The target was a Hyphomicrobiales protein containing an ankyrin repeat domain. Its site spanned helices and loops, mixing aromatic and aliphatic surfaces with charged side chains.

Target sequence: MPNYFAELRNDQNFDPNDIEDLELIGEENHSYLQESIAYRPEFVPYFMSKSKNIDHQDDNGQTALQYMISRSMFEFAEDLLKKGASISLIDKYGNDALWTSVLNPRPNIKLIKALVELGANPTRKNLAGRSSLDMARTKNNKAMLDIFGEQ

Starting 66-residue minibinder: DKEEKEYVKFMESMAKKMKELPKGSEAYKDIKADLEAAVEYYLRYISKKGKGYDPKVDEIIELLKK

Modelled complex:
């Protein structure tokens, strides 16, 4: 089965409709959706709408949702959540989507609130023993602290 | 690139606070863990793979070494 990962990155004439199997996995265990977030964001709506496994984790345990959050693609992140993206999957550091959201240099408060309303746990500790609430305190971010129940 | 500079400033602020705390204190351990998380986030999501990153980050990484 041919793959189009190189074309996605490098070919200005690339047409994602040429892909026969959207579930093929590329280098570093990347899906086409993850690659589009990183290299060709104009194709993110295509892959988001057609990919079957939106919760695929790369070699570092990172999901498309975490990629979108970390690159501040917050509208795409909201859309992926509406499509049922998991909020509980963790990367190799134990960080879930909420933890990733708090680390963003310009956190999206609306998205953080939505994650908590969907059941994300701000006191859940990563592998270093630190929680999203802990990082919100380190940042002294009052909006996040209010959402998390303030400590 | 503006986002990267802001994140480096965030990491530098934590590094400064860490240097001002007694080694071995709970506050030192806590801020060090938070700085380590921020550095890992920077390397994973903010810096460009296969390209050099901000040299101030090298200083922070050296600070985090034991």
């Amino acid at each position: 089965m041919p793959n189009y990962f190189a074309e996605l990155r490098n070919d200005q004439n690339f047409d994602p409709n040429d892909i026969e199997d959207l579930e093929l996995i590329g280098e570093e265990n990347h899906s086409y959706l993850q690659e589009s977030i990183a290299y060709r964001p104009e194709f993110v709506p295509y892959f988001m709408s057609k990919s079957k496994n939106i919760d695929h984790q790369d070699d570092n345990g990172q999901t498309a949702l975490q990629y979108m959050i970390s690159r501040s693609m917050f509208e795409f992140a909201e859309d992926l959540l509406k499509k049922g993206a998991s909020i509980s999957l963790i990367d190799k550091y134990g960080n879930d989507a909420l933890w990733t959201s708090v680390l963003n240099p310009r956190p999206n408060i609306k998205l953080i609130k939505a994650l908590v309303e969907l059941g994300a746990n701000p006191t859940r500790k990563n592998l270093a023993g630190r929680s999203s609430l802990d990082m919100a305190r380190t940042k002294n971010n009052k909006a996040m602290l209010d959402i998390f129940g303030e400590q | 690139d503006k986002e990267e500079k802001e994140y480096v400033k965030f990491m530098e602020s934590m590094a400064k606070k860490m240097k001002e705390l007694p080694k071995g204190s709970e506050a030192y351990k806590d801020i060090k863990a938070d700085l380590e998380a921020a550095v890992e986030y920077y390397l994973r999501y903010i810096s460009k793979k296969g390209k050099g990153y901000d040299p101030k980050v090298d200083e922070i990484i050296e600070l985090l070494k034991k």

All structures and outcomes here reflect how a prediction model saw the interface, and none was measured in a lab.

## Candidate 1

Changing tyrosine 7 to methionine and phenylalanine 10 to tyrosine scored below the start, which remained the working design. Tyr7 had hydrogen-bonded to the target's Leu103 backbone and rested on Pro105, while Phe10 lay against target Lys139. No reliable pose emerged to explain the drop.

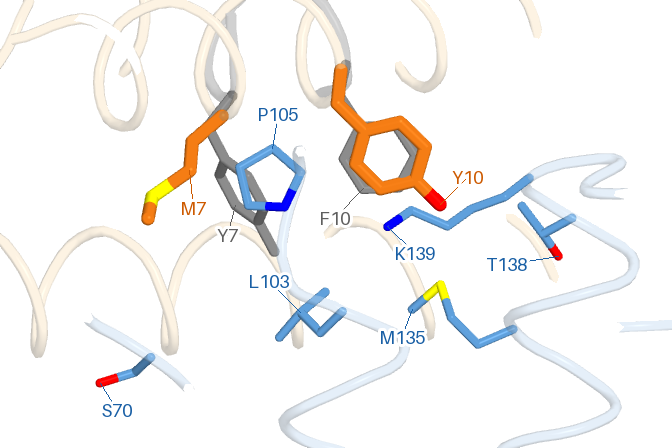
Tyrosine 7 to methionine and phenylalanine 10 to tyrosine (old gray, new orange) near target Leu103, Pro105 and Lys139 (blue). These views use one predicted model apiece and draw its polar contacts as dashes; the text goes by what most predictions agree on, which may be fewer bonds.

## Candidate 2

Glutamate 40 to isoleucine with lysine 49 to arginine came out ahead, and both were kept. Ile40 gave up a hydrogen bond to target Tyr93 but still packed there, as suits a nonpolar side chain beside a ring. Arg49 hydrogen-bonded to the target's Ser70 backbone, whereas lysine had lacked a consistent partner.

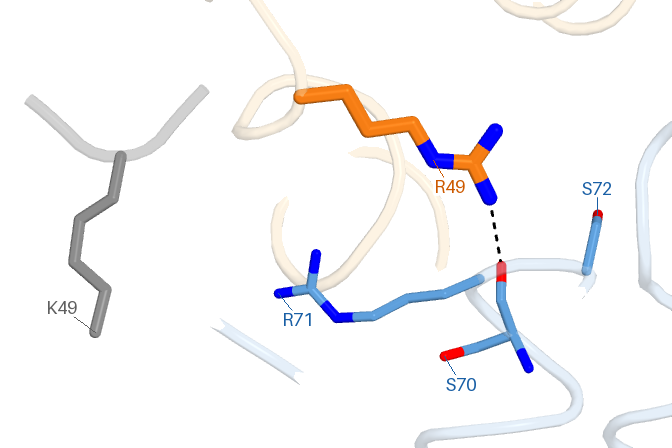
Lysine 49 to arginine near target Ser70, with the old binder overlaid on the new pose.

## Candidate 3

Lysine 5 to glutamate and arginine 44 to leucine scored about level with the working design and were dropped. Position 5 stayed off the interface. Leu44 lost a salt bridge to target Asp58 and a hydrogen bond to Gln62, suggesting those links were dispensable.

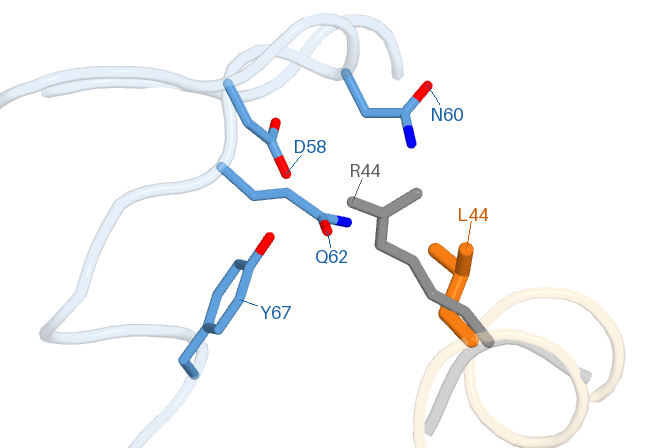
Arginine 44 to leucine beside target Asp58, Asn60 and Gln62.

## Candidate 4

Aspartate 30 to tryptophan plus tyrosine 41 to histidine was strongly disfavored. Asp30 had paired with target Arg130, and Tyr41 had covered target Ser70 and Leu103 through Pro105. Losing the charge or shrinking the ring could have mattered, but the new pose was too uncertain to tell.

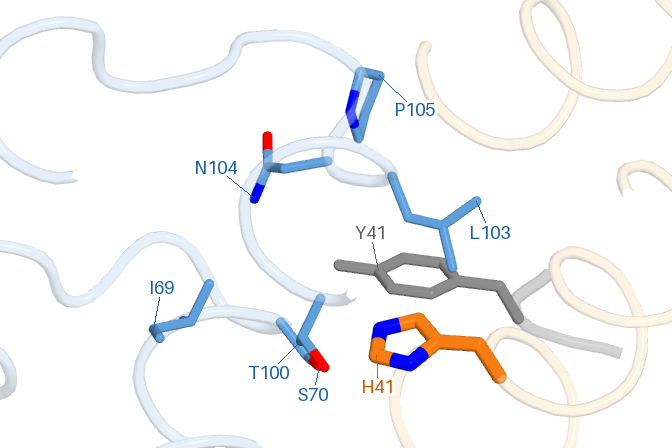
Tyrosine 41 to histidine among target Ser70, Leu103, Asn104 and Pro105.

## Candidate 5

Glutamate 3 to glutamine, tyrosine 7 to methionine and tyrosine 45 to histidine scored above the working design and were adopted. Gln3, whose amide can donate hydrogen bonds, gained one with target Ser72, and Met7 preserved packing against target Pro105. His45 lost tyrosine's bond to target Gln62. No single change could be credited.

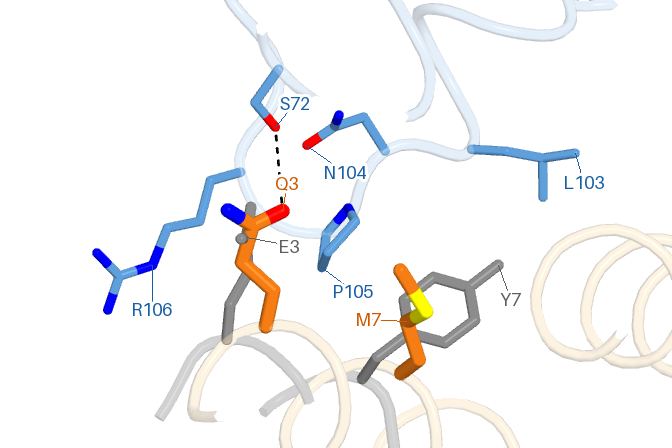
Glutamate 3 to glutamine and tyrosine 7 to methionine near target Ser72 and Pro105.

## Candidate 6

Lysine 2 to glutamate with aspartate 30 to glutamate was favored and carried forward. Lys2 had sat near the target's positive Arg106, so reversing its charge plausibly relieved repulsion. Glu30 retained the salt bridge to target Arg130, and binder Tyr41 gained hydrogen bonds to the target backbone at Thr100 and Asn104.

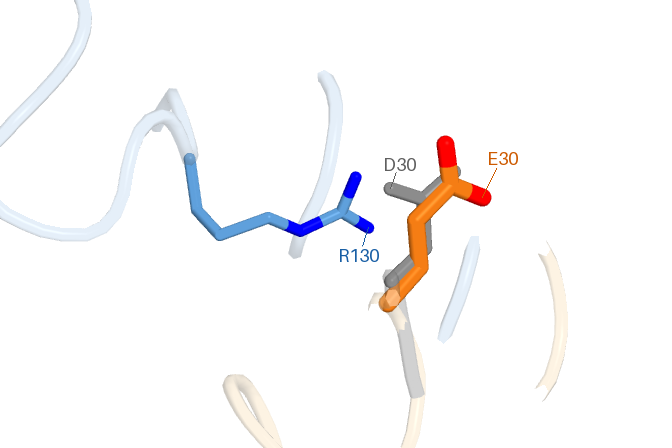
Aspartate 30 to glutamate beside target Arg130.

## Candidate 7

Methionine 14 to isoleucine and aspartate 58 to serine roughly tied with the working design, which stood. The shorter Ile14 only grazed target Thr138, where methionine had packed. Binder position 58, in the third helix, had no lasting target contact either way.

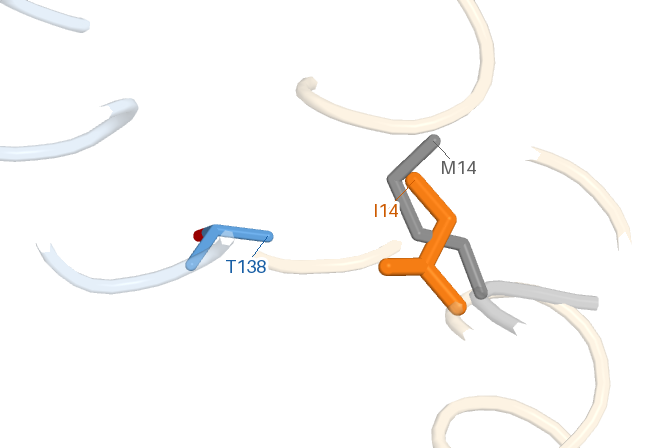
Methionine 14 to isoleucine beside target Thr138.

## Candidate 8

Lysine 17 to glutamine and alanine 37 to glutamine came out far behind. Gln37 added contact with target Tyr93 and a hydrogen bond to Asn95, while position 17 lost its faint touch on target Thr138. Binder Ala33 and Asp34 stopped packing against target Arg130 and Thr138, respectively, so the larger residue at 37 may have unsettled the second helix in this background.

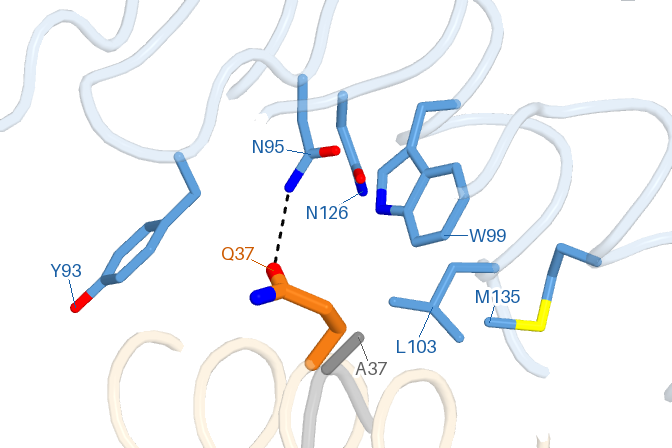
Alanine 37 to glutamine among target Tyr93, Asn95 and Trp99.

## Candidate 9

Phenylalanine 10 to leucine, alanine 37 to glutamine and arginine 44 to leucine came out ahead and entered the working design. Leu10 traded the target's Met135 and Thr138 for its nonpolar Leu103 and Pro105. Gln37 again bonded to target Asn95, while Leu44 gave up a salt bridge to target Asp91. Given the previous result, the smaller residues at 10 and 44 may have helped accommodate glutamine.

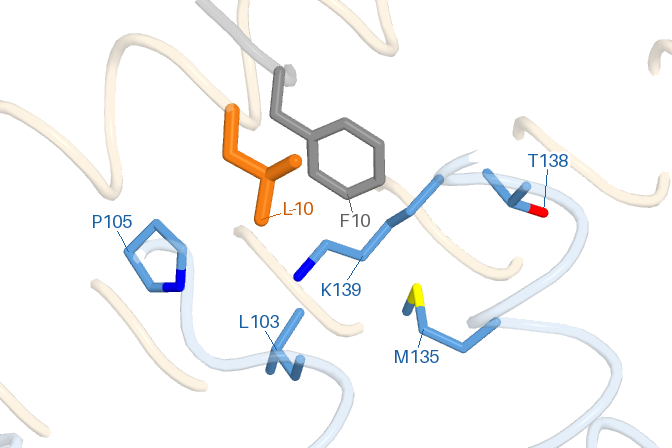
Phenylalanine 10 to leucine near target Leu103, Pro105 and Lys139.

## Candidate 10

Glutamine 37 to tryptophan with tyrosine 41 to aspartate scored far below the working design. Both old residues had hydrogen-bonded to target Asn95, and Tyr41 also to target Asp91. The model found no dependable placement, but crowding at 37 and an acid near Asp91 were plausible causes.

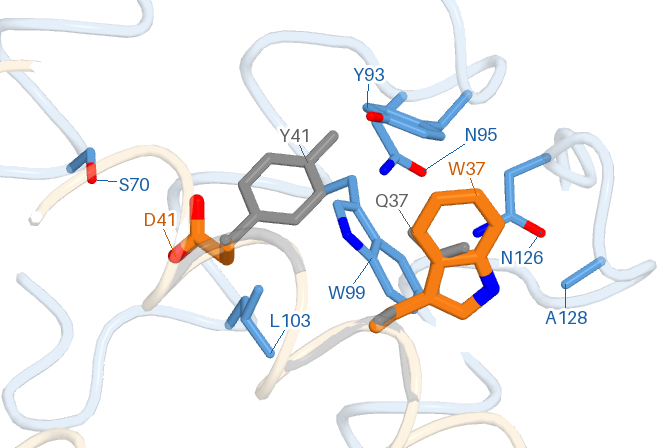
Glutamine 37 to tryptophan and tyrosine 41 to aspartate near target Tyr93, Asn95 and Trp99.

## Candidate 11

Methionine 14 to isoleucine and tyrosine 53 to arginine were favored by the calculation and kept. Ile14 stayed against target Thr138 but lost Met135, and binder loop position 53 remained without a steady partner. These contacts did not explain the gain.

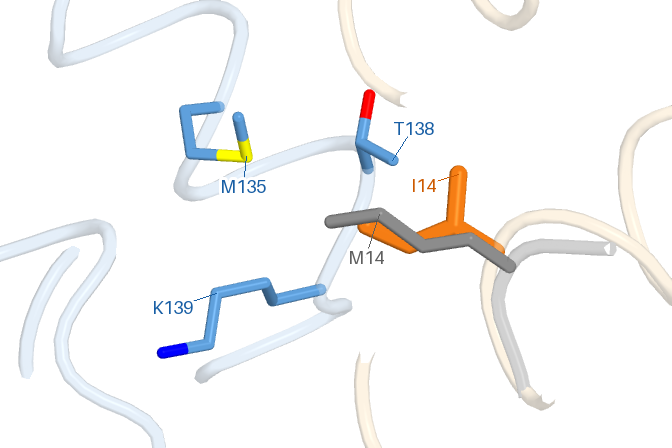
Methionine 14 to isoleucine near target Met135 and Thr138.

## Candidate 12

Lysine 17 to glutamine, glutamate 20 to alanine and proline 22 to glutamate left the prediction essentially unchanged and were not retained. Glutamine preserved lysine's hydrogen bond to the target's Thr138 backbone, and the other positions lay outside the interface.

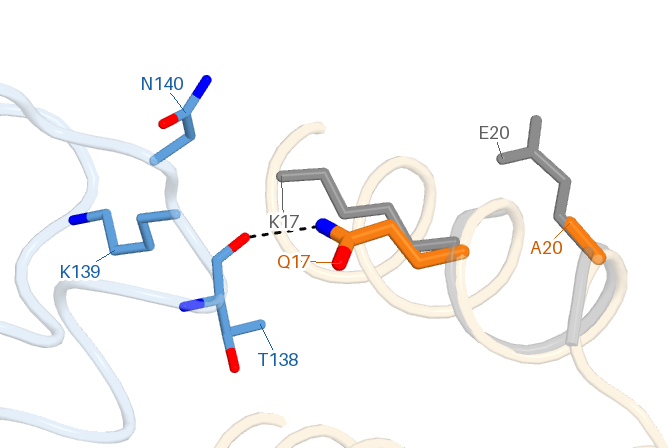
Lysine 17 to glutamine and glutamate 20 to alanine, with target Thr138 through Asn140.

## Candidate 13

Pairing lysine 17 to glutamine with isoleucine 60 to valine scored about even, leaving the working design in place. The bond to the target's Thr138 backbone survived, apparently needing no positive charge. Binder position 60 did not engage the target.

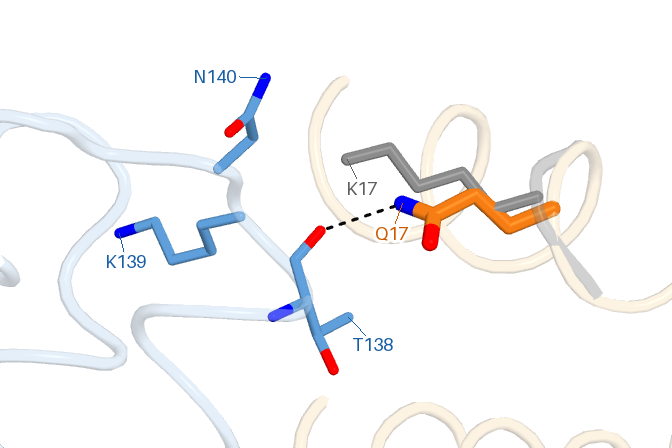
Lysine 17 to glutamine beside target Thr138 and Lys139.

## Candidate 14

Isoleucine 14 to phenylalanine and alanine 33 to tryptophan fell far behind in the prediction. Both rings reached more of the target, Phe14 adding Met135 and Lys139, and Trp33 adding Ala128. However, binder Gln3 lost hydrogen bonds to target Asn104 and Arg106, and Leu10 left target Leu103. The extra bulk may have disturbed the first helix's fit.

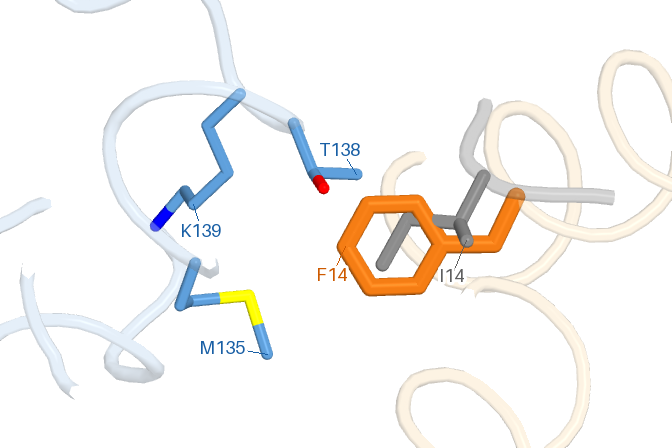
Isoleucine 14 to phenylalanine near target Met135, Thr138 and Lys139.

## Candidate 15

Methionine 7 to valine with glutamate 30 to tryptophan was disfavored. Val7 still met target Pro105, while Trp30 lay against target Gly129 and Arg130 but could not form a salt bridge. That loss may have contributed, as may the loss of binder Gln3's bonds to target Asn104 and Arg106.

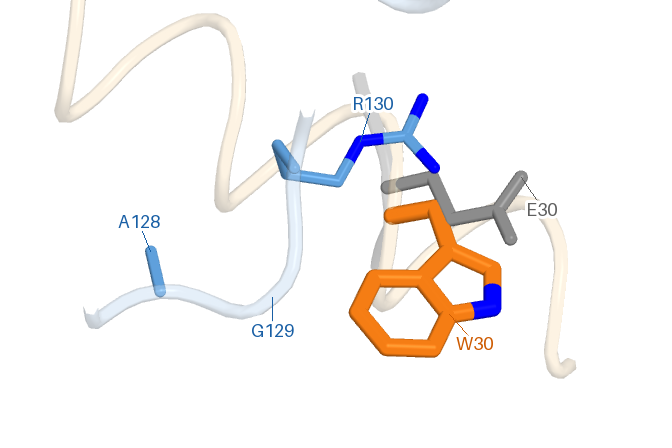
Glutamate 30 to tryptophan beside target Gly129 and Arg130.

## Candidate 16

Aspartate 34 to glutamate and lysine 48 to glutamine scored below the working design. The longer acid switched its salt bridge from target Arg130 to Lys139 and lost the Thr138 hydrogen bond. Position 48 exchanged target Ala38 and Tyr39 for Gln62 and Arg71. The pose shifted, suggesting that these new bonds came at the expense of overall fit.

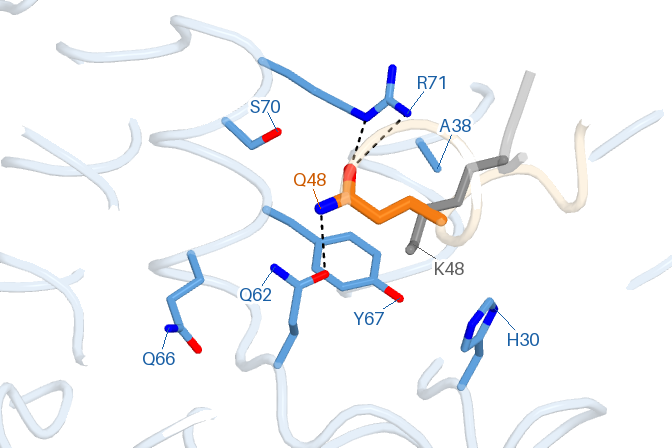
Lysine 48 to glutamine among target Ala38, Gln62, Tyr67 and Arg71.

## Candidate 17

Lysine 5 to glutamate with lysine 17 to glutamine came out about level and was set aside. Position 5 again lacked a partner, and Gln17 maintained the bond to the target's Thr138 backbone.

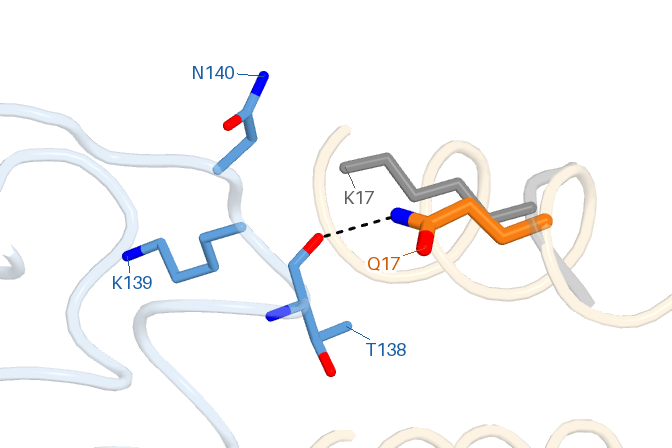
Lysine 17 to glutamine near target Thr138, Lys139 and Asn140.

## What the predictions favored

Candidate 11 was the best overall, scoring far above the start with a confidently predicted interface. It also carried the changes from candidates 2, 5, 6 and 9.

Final sequence: DEQEKEMVKLMESIAKKMKELPKGSEAYKEIKADLEQAVIYYLLHISKRGKGRDPKVDEIIELLKK

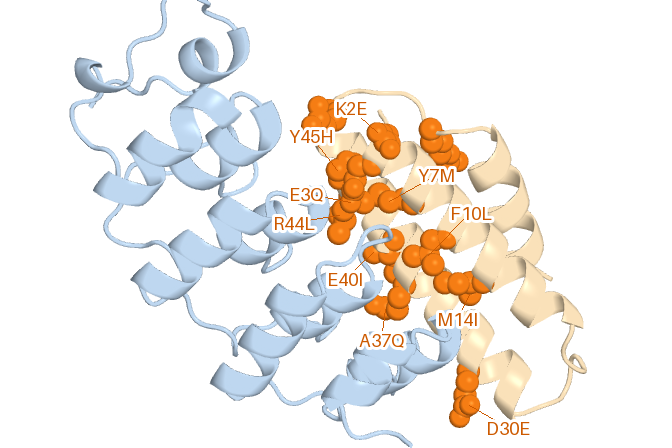
The final complex, with the target pale blue, the binder pale orange and side chains differing from the start as orange spheres.

On the binder's first helix, the predictions favored an amide at 3 for the target's Ser72, Asn104 and Arg106. They paired it with medium-sized nonpolar residues at 7, 10 and 14, spanning target Pro105, Leu103 and Thr138, and accepted either lysine or glutamine as a hydrogen-bond donor at 17.

On the second helix, they favored glutamate at 30 and the shorter aspartate at 34 around target Arg130, with a small residue at 33. Gln37, alongside leucines at 10 and 44, joined Ile40 and Tyr41 in packing and hydrogen bonding around target Tyr93, Asn95 and Trp99. Binder Lys48 lay against target Ala38 and Tyr67.

Because changes came in groups, these preferences were inferences. The calculation disfavored candidates that put bulky aromatics at 14, 30, 33 or 37, replaced Tyr41, or altered Asp34 and Lys48 together. It also suggested avoiding a positive charge near target Arg106.